Interviewer: This site on a UPF0033 domain-containing protein mixes greasy side chains with acidic and basic ones, across helix and strand. A nanobody has to cover the former without stranding the charges away from water.

The target is: MSQEQQMDETADRQLDITAETCPMTFVRTRLALDRMQPGEVLQVLMKGEEPRRNVPRTATEQGHTVLEMVELPEGLTRLRLRKGPA

The starting nanobody is: QVQLVESGGGLVQAGGSLRLSCAASGSIRSILLTGWYRQAPGKQRELVAAIGIDDLTTYADSVKGRFTISRGNAKNTVYLQMNSLSVEDTAVYYCAAALRFLRRAIRRAEFYDYWGQGTQVTVSS

Computed backbone of the complex, before any changes:
């Protein structure tokens, strides 16, 4: 099996919010980012259209950077964010 | 599963403006990155502008301040407003879409999964 066609970004922390709904998708994501240093990467796994639209948008509004976003089967989405400057 | 159709190309005088439209159909909820590329005769295809799922935009240096990419609210349409056109902007313009987002790949044409047929823009002096 080759390999590897992976995404190029690695993550410093991982967060699974697939069982959450608004506002906890936002709250959990913000809390995770608050505990991180600028430049570190958070991977978020989420489910459903609402968080897929809103989590990347709100993170960008808070000064973080969307590095990568991939749709996965069964309504899942993997998102990678770089924590922005304080 | 995505089809892209460009419109709005044509002949325009130098200094003029055009607005290109890219209409997407099919599995449009899966699109995470849309870009405009252009190819002039004898040259390689190059990114002009892109807009990601986060609504942030990326531009080629040669078009910054003159071109604006935007997303239409009504549907699955992405626009390229081109102002202050010069003969160097003459090219076939292509809409492209990707089903994943990777920031460092925005400028790589091979990252995009779907392409439109292209629309000719010709700028006369």
């Amino acid at each position: 099996m080759s390999q590897e066609q992976q995404m190029d970004e690695t993550a410093d922390r991982q967060l699974d919010i697939t069982a959450e709904t608004c506002p906890m998708t936002f709250v959990r994501t913000r809390l995770a980012l608050d505990r991180m240093q600028p430049g570190e990467v958070l991977q978020v796994l989420m489910k459903g259209e609402e968080p897929r639209r809103n989590v990347p948008r709100t993170a960008t509004e808070q000064g973080h950077t969307v590095l990568e976003m991939v749709e996965l089967p069964e309504g899942l989405t993997r998102l990678r964010l770089r924590k922005g400057p304080a | 599963q995505v089809q892209l159709v460009e419109s709005g190309g044509g002949l325009v005088q130098a200094g003029g403006s055009l607005r290109l439209s890219c209409a997407a159909s099919g599995s449009i909820r899966s699109i995470l990155l849309t870009g405009w590329y252009r190819q002039a005769p004898g040259k390689q295809r190059e990114l002009v502008a892109a807009i990601g799922i986060d609504d942030l935009t990326t531009y080629a240096d040669s078009v910054k301040g003159r071109f604006t990419i935007s997303r239409g609210n009504a549907k699955n349409t992405v626009y390229l407003q081109m102002n202050s056109l010069s003969v160097e902007d003459t090219a076939v313009y292509y809409c492209a879409a990707a089903l994943r987002f990777l920031r460092r790949a925005i400028r790589r044409a091979e990252f995009y999964d779907y392409w439109g047929q292209g629309t000719q823009v010709t700028v006369s002096s």

How is each replacement judged?

Designer: Against the working design, the best so far. Structures and outcomes alike come from computation, with no assay behind them.

Interviewer: What happens to predicted binding if we go with R103S, in CDR3?

Designer: It is expected to weaken. R103 lies against target T65 and L67 and hydrogen-bonds to the backbone of V66 and L67. The serine candidate has no reliable pose, but probably lacks arginine's reach along that strand.

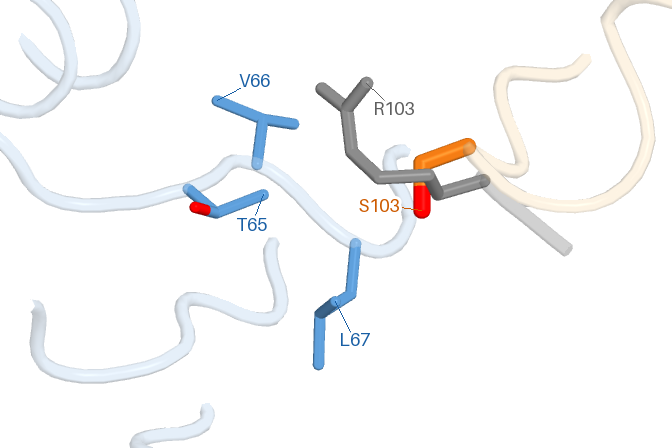
R103S beside target T65, V66 and L67, with the old side chain gray, the new one orange and target residues blue. Dashes in these pictures mark polar contacts in a single prediction; some don't hold up in repeat predictions, and the text doesn't count them.

Interviewer: Would I53L, in CDR2, be expected to raise or lower binding?

Designer: Lower it, most likely. I53 rests on target M69. Leucine only moves a branch, so shape may matter, though the new pose is too uncertain to show how.

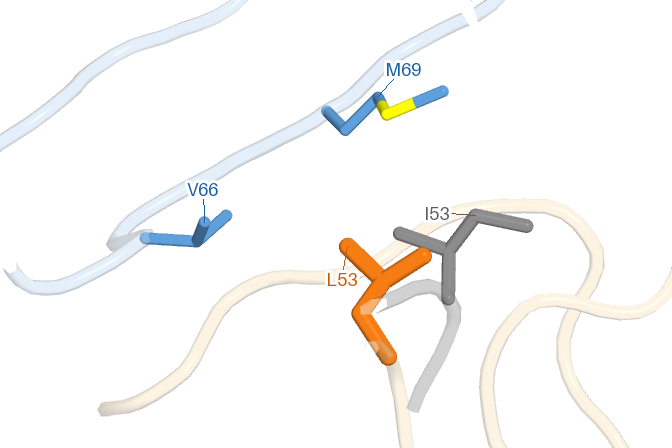
I53L beside target V66 and M69.

Interviewer: Judge R29K, in CDR1: does modelled binding drop?

Designer: No, it is predicted to hold steady. R29 makes a salt bridge with target E49 and a backbone hydrogen bond to R52, but sits near the target's positive R53. Lysine only grazes E49 and R52, so perhaps attraction and repulsion fade together. The working design keeps arginine.

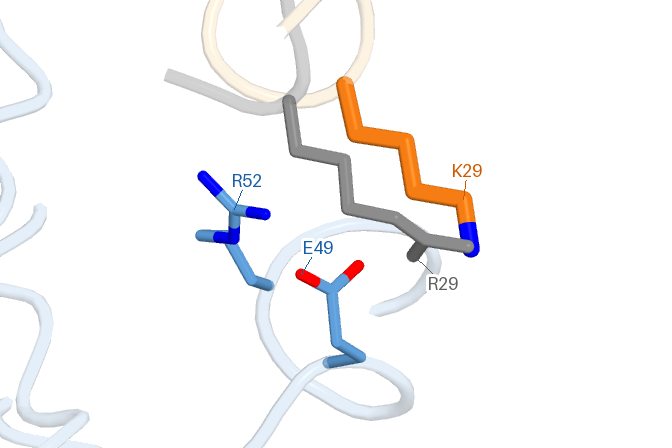
R29K beside target E49 and R52.

Interviewer: What happens with F101R, in CDR3?

Designer: Modelled binding gets much weaker. F101 covers target V66 through M69 and forms a backbone-to-backbone hydrogen bond with M69. The candidate cannot be placed confidently; a charge probably suits that largely greasy patch poorly.

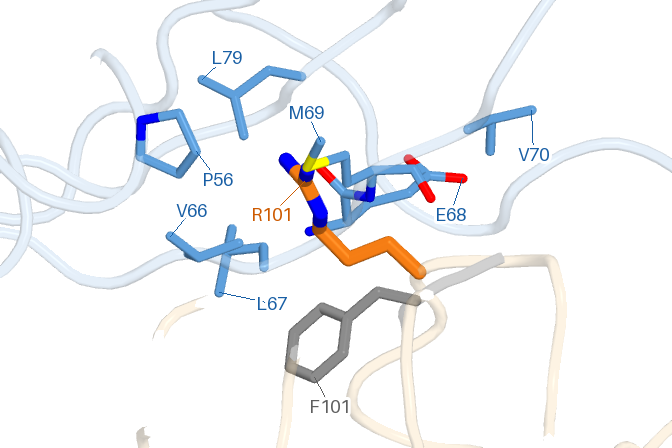
F101R laid onto the earlier pose, near target P56, V66 through V70, and L79.

Interviewer: Is R100G, next door, expected to raise or lower binding?

Designer: Lower it sharply, by prediction. R100 touches target M7, and the glycine candidate has no dependable pose. That contact hardly explains so large a loss; glycine may also loosen the loop.

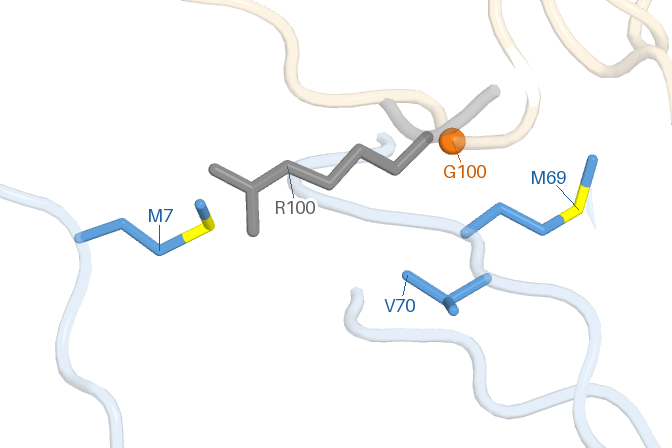
R100G beside target M7, M69 and V70.

Interviewer: Take L32Q, in CDR1: does predicted binding drop?

Designer: Yes, it is computed to drop steeply. L32 sits against target M69. Glutamine's placement is unresolved, but burying its polar amide against methionine is plausibly costly.

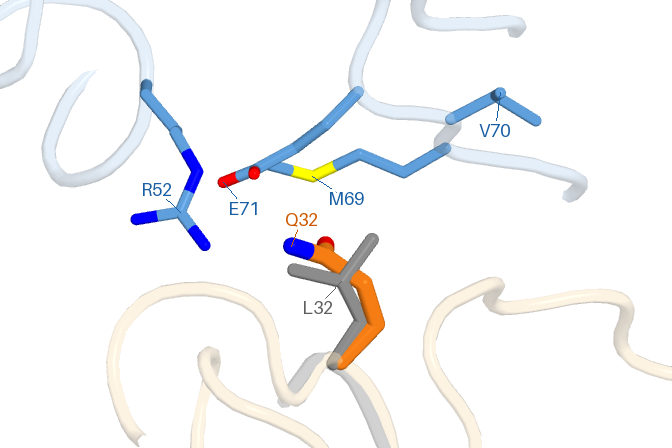
L32Q laid onto the earlier pose, near target R52, M69, V70 and E71.

Interviewer: What if we go with F101P?

Designer: Binding is predicted to be far weaker, and no trustworthy pose emerges. Proline lacks both the aromatic ring that covers the target strand and a backbone NH, so it may spoil packing and backbone pairing alike.

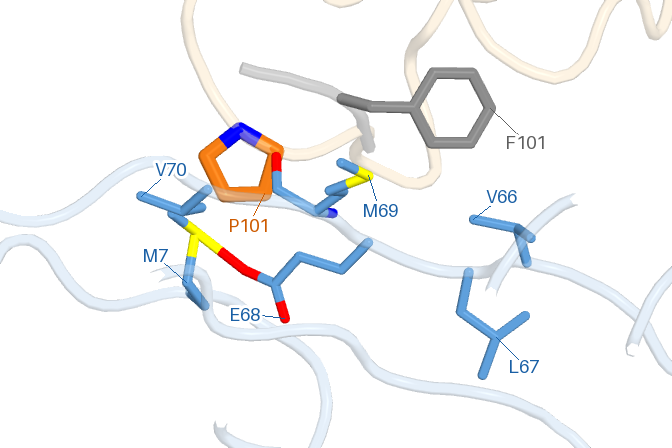
F101P laid onto the earlier pose, near target M7 and V66 through V70.

Interviewer: Would I53Y be predicted to raise or lower binding?

Designer: Most likely lower it a great deal. The pose is uncertain, but tyrosine's bulky ring may not fit where isoleucine meets target M69. Together with leucine, that suggests a narrow shape preference.

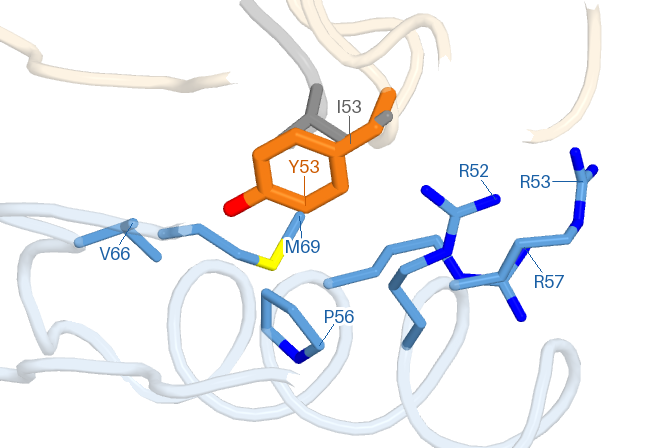
I53Y among target R52, R53, P56, R57, V66 and M69.

Interviewer: Judge R104E, in CDR3: does computed binding drop?

Designer: No, it climbs in the prediction. R104 forms salt bridges with target D8 and E9, whereas glutamate makes no lasting target contact. The contacts don't explain the gain, but those bridges appear dispensable. R104E enters the working design.

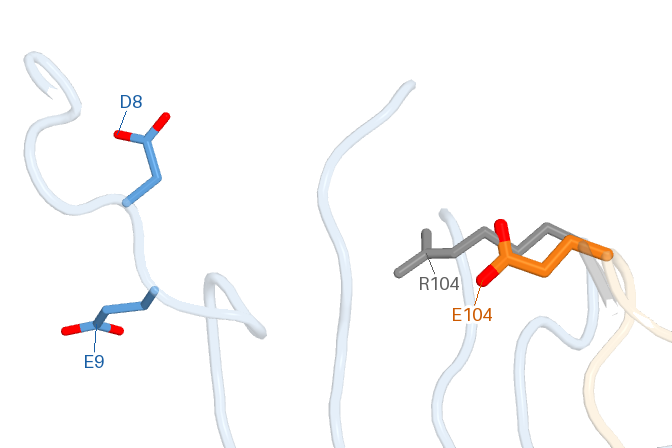
R104E beside target D8 and E9.

Interviewer: What happens to modelled binding with L32M?

Designer: It is predicted to improve greatly. Leucine reaches only target M69; methionine spans M69, V70 and E71, and binder R100 also gains contact with V70. A flexible, unbranched chain probably follows the strand better while staying nonpolar, unlike glutamine. L32M is carried forward with R104E.

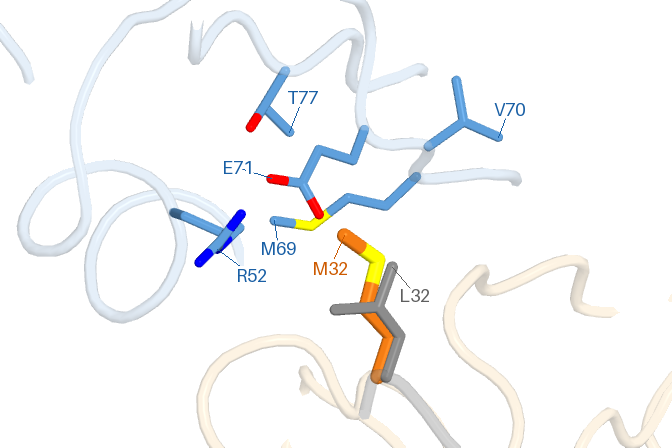
L32M beside target R52, M69, V70, E71 and T77.

Interviewer: Relative to this working design, would I53L be expected to raise or lower binding?

Designer: Lower it substantially, the model suggests. Isoleucine now touches target P56 and M69, while leucine keeps only M69. Binder D54 picks up target P56 and binder F101 gains M69, but binder R100 loses target V70. Isoleucine's branch near the backbone may be what fits between helix and strand.

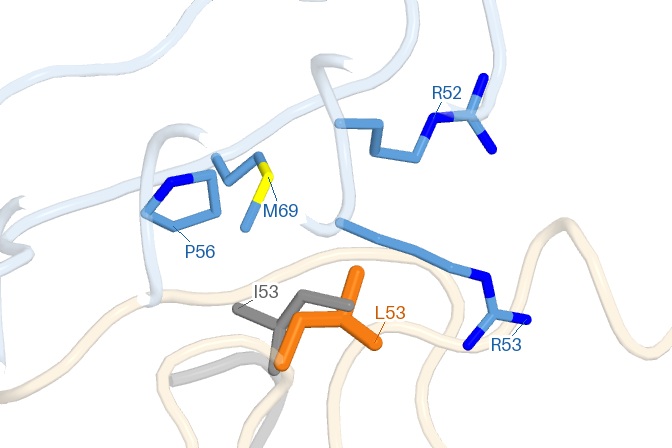
I53L beside target R52, R53, P56 and M69.

Interviewer: Consider F101L: is binding expected to drop?

Designer: Yes, predicted binding drops. Leucine retains the backbone hydrogen bond with target M69 but gives up the packing on V66, L67 and E68. Binder M32 and I53 gain contacts on the target helix, apparently too little to replace the ring's broad surface.

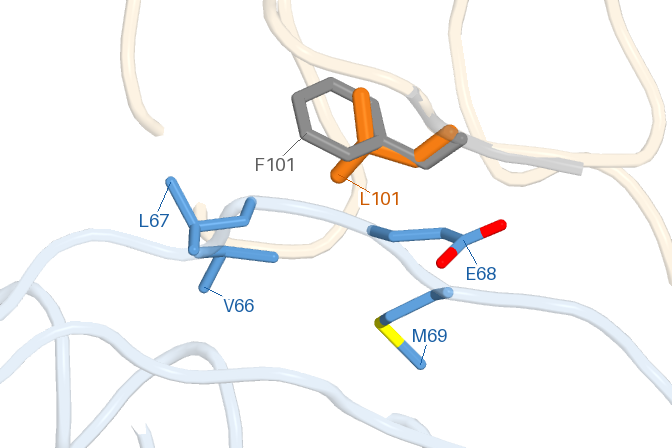
F101L beside target V66, L67, E68 and M69.

Interviewer: What happens if we go with L56Y, in CDR2?

Designer: Computed binding weakens. Leucine leans on target T60, while tyrosine finds no stable partner, perhaps because it is too large. Binder D54 gains contact with target P56 and a hydrogen bond to T60, without making up the difference.

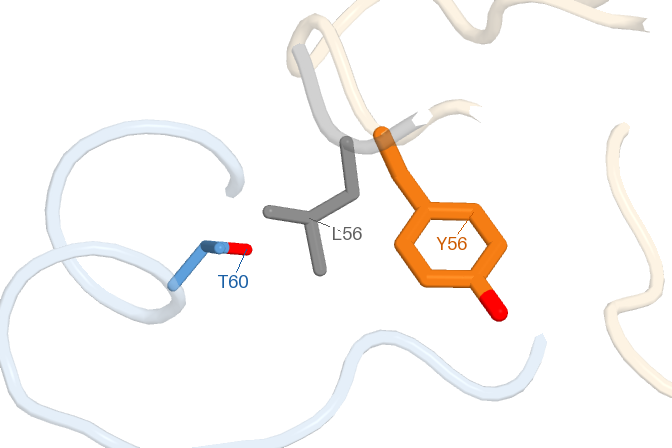
L56Y beside target T60.

Interviewer: Is D54S, in the same loop, predicted to raise or lower binding?

Designer: Lower it markedly, most likely. Aspartate lies against target T60 and V66; serine touches target R57 instead, and binder L56 loses T60. Aspartate may hold this loop in position.

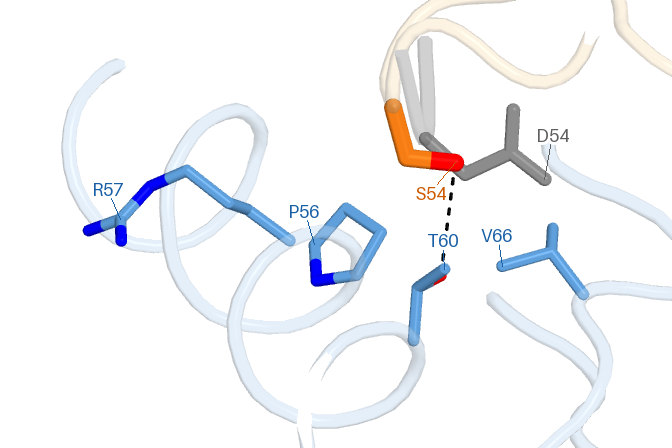
D54S among target P56, R57, T60 and V66.

Interviewer: Judge L102H, in CDR3: does modelled binding drop?

Designer: No, it is expected to stay about level. Either side chain rests on target E68, though with histidine, binder R100 loses target V70. The position seems to tolerate some polarity. Leucine stays.

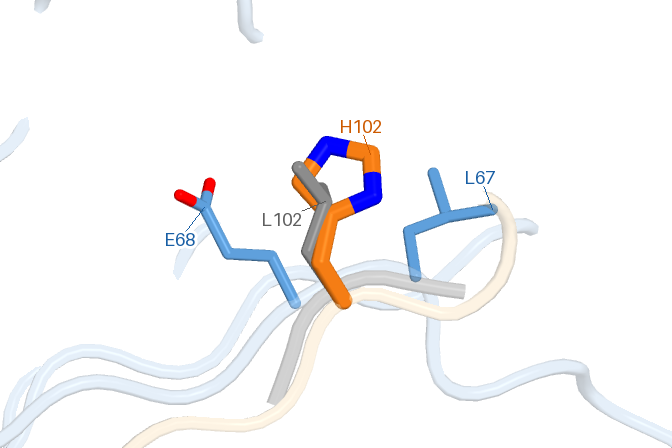
L102H beside target L67 and E68.

Interviewer: What does D54L do to predicted binding?

Designer: It weakens it greatly in the model. Leucine keeps target T60 but trades V66 for R57. Binder I53 gains target V66, while binder L56 again loses T60. Since small polar and larger greasy replacements both suffer, aspartate's charge or shape probably matters.

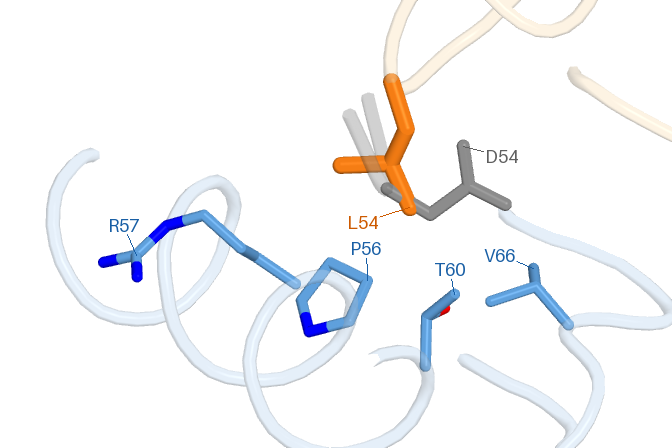
D54L among target P56, R57, T60 and V66.

Interviewer: Would F101M be expected to raise or lower binding?

Designer: Lower it considerably, by prediction. Methionine touches target M69 and keeps that backbone bond, but leaves V66, L67 and E68. Binder M32 and I53 gain helix contacts, and binder L56 loses target T60. Being hydrophobic seems insufficient here without the flat ring.

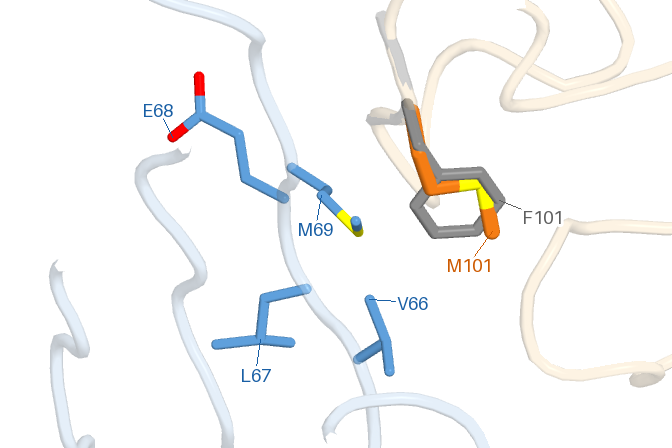
F101M beside target V66, L67, E68 and M69.

Interviewer: Take R29S: does computed binding drop?

Designer: No, it is predicted to climb. In the working design, arginine merely rests against target E49. Serine hydrogen-bonds to E49 and makes a backbone hydrogen bond to target R52, though binder R100 loses target V70. A short, neutral donor may settle beside the target's arginines more easily than arginine or lysine does. R29S is kept.

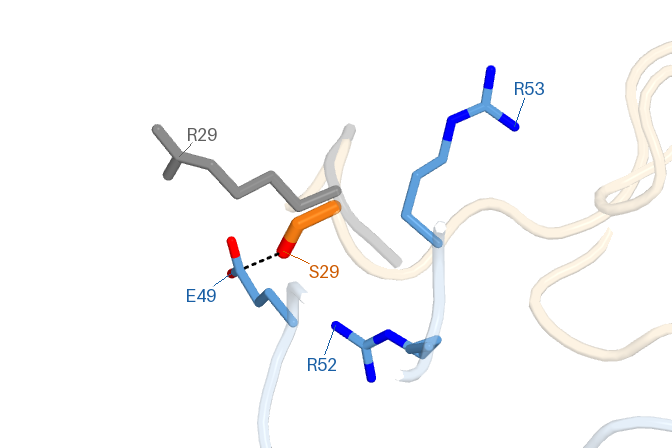
R29S beside target E49, R52 and R53.

Interviewer: Which candidate ranks highest overall?

Designer: The one carrying R29S, L32M and R104E. It has a confidently modelled interface and is predicted to bind far better than the start.

Its sequence is: QVQLVESGGGLVQAGGSLRLSCAASGSISSIMLTGWYRQAPGKQRELVAAIGIDDLTTYADSVKGRFTISRGNAKNTVYLQMNSLSVEDTAVYYCAAALRFLREAIRRAEFYDYWGQGTQVTVSS

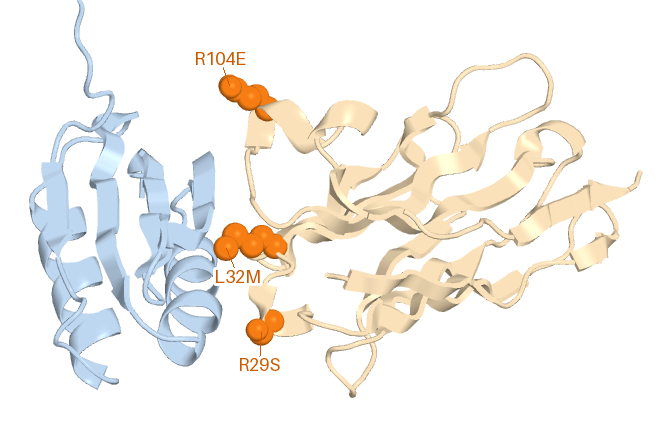
The whole final complex, with the target pale blue, the binder pale orange and the side chains that differ from the start as orange spheres.

Interviewer: What does this target want from a binder?

Designer: The predictions favor close coverage of the target strand from T65 to E71. On the binder, that means phenylalanine at 101 and a long arginine at 103, both also pairing with the strand's backbone, plus flexible, nonpolar methionine at 32. Toward the helix, they favor isoleucine at binder position 53, aspartate at 54, leucine at 56 and a small hydrogen-bonding serine at 29. Binder position 102 accepts leucine or histidine, and 104 does better with glutamate than with a salt-bridging arginine.

They argue against glycine at binder position 100, glutamine at 32, tyrosine at 53 or 56, and giving up the aspartate at 54 or the ring at 101. Even a swap as mild as I53L costs predicted binding, so shape appears to count as much as greasiness.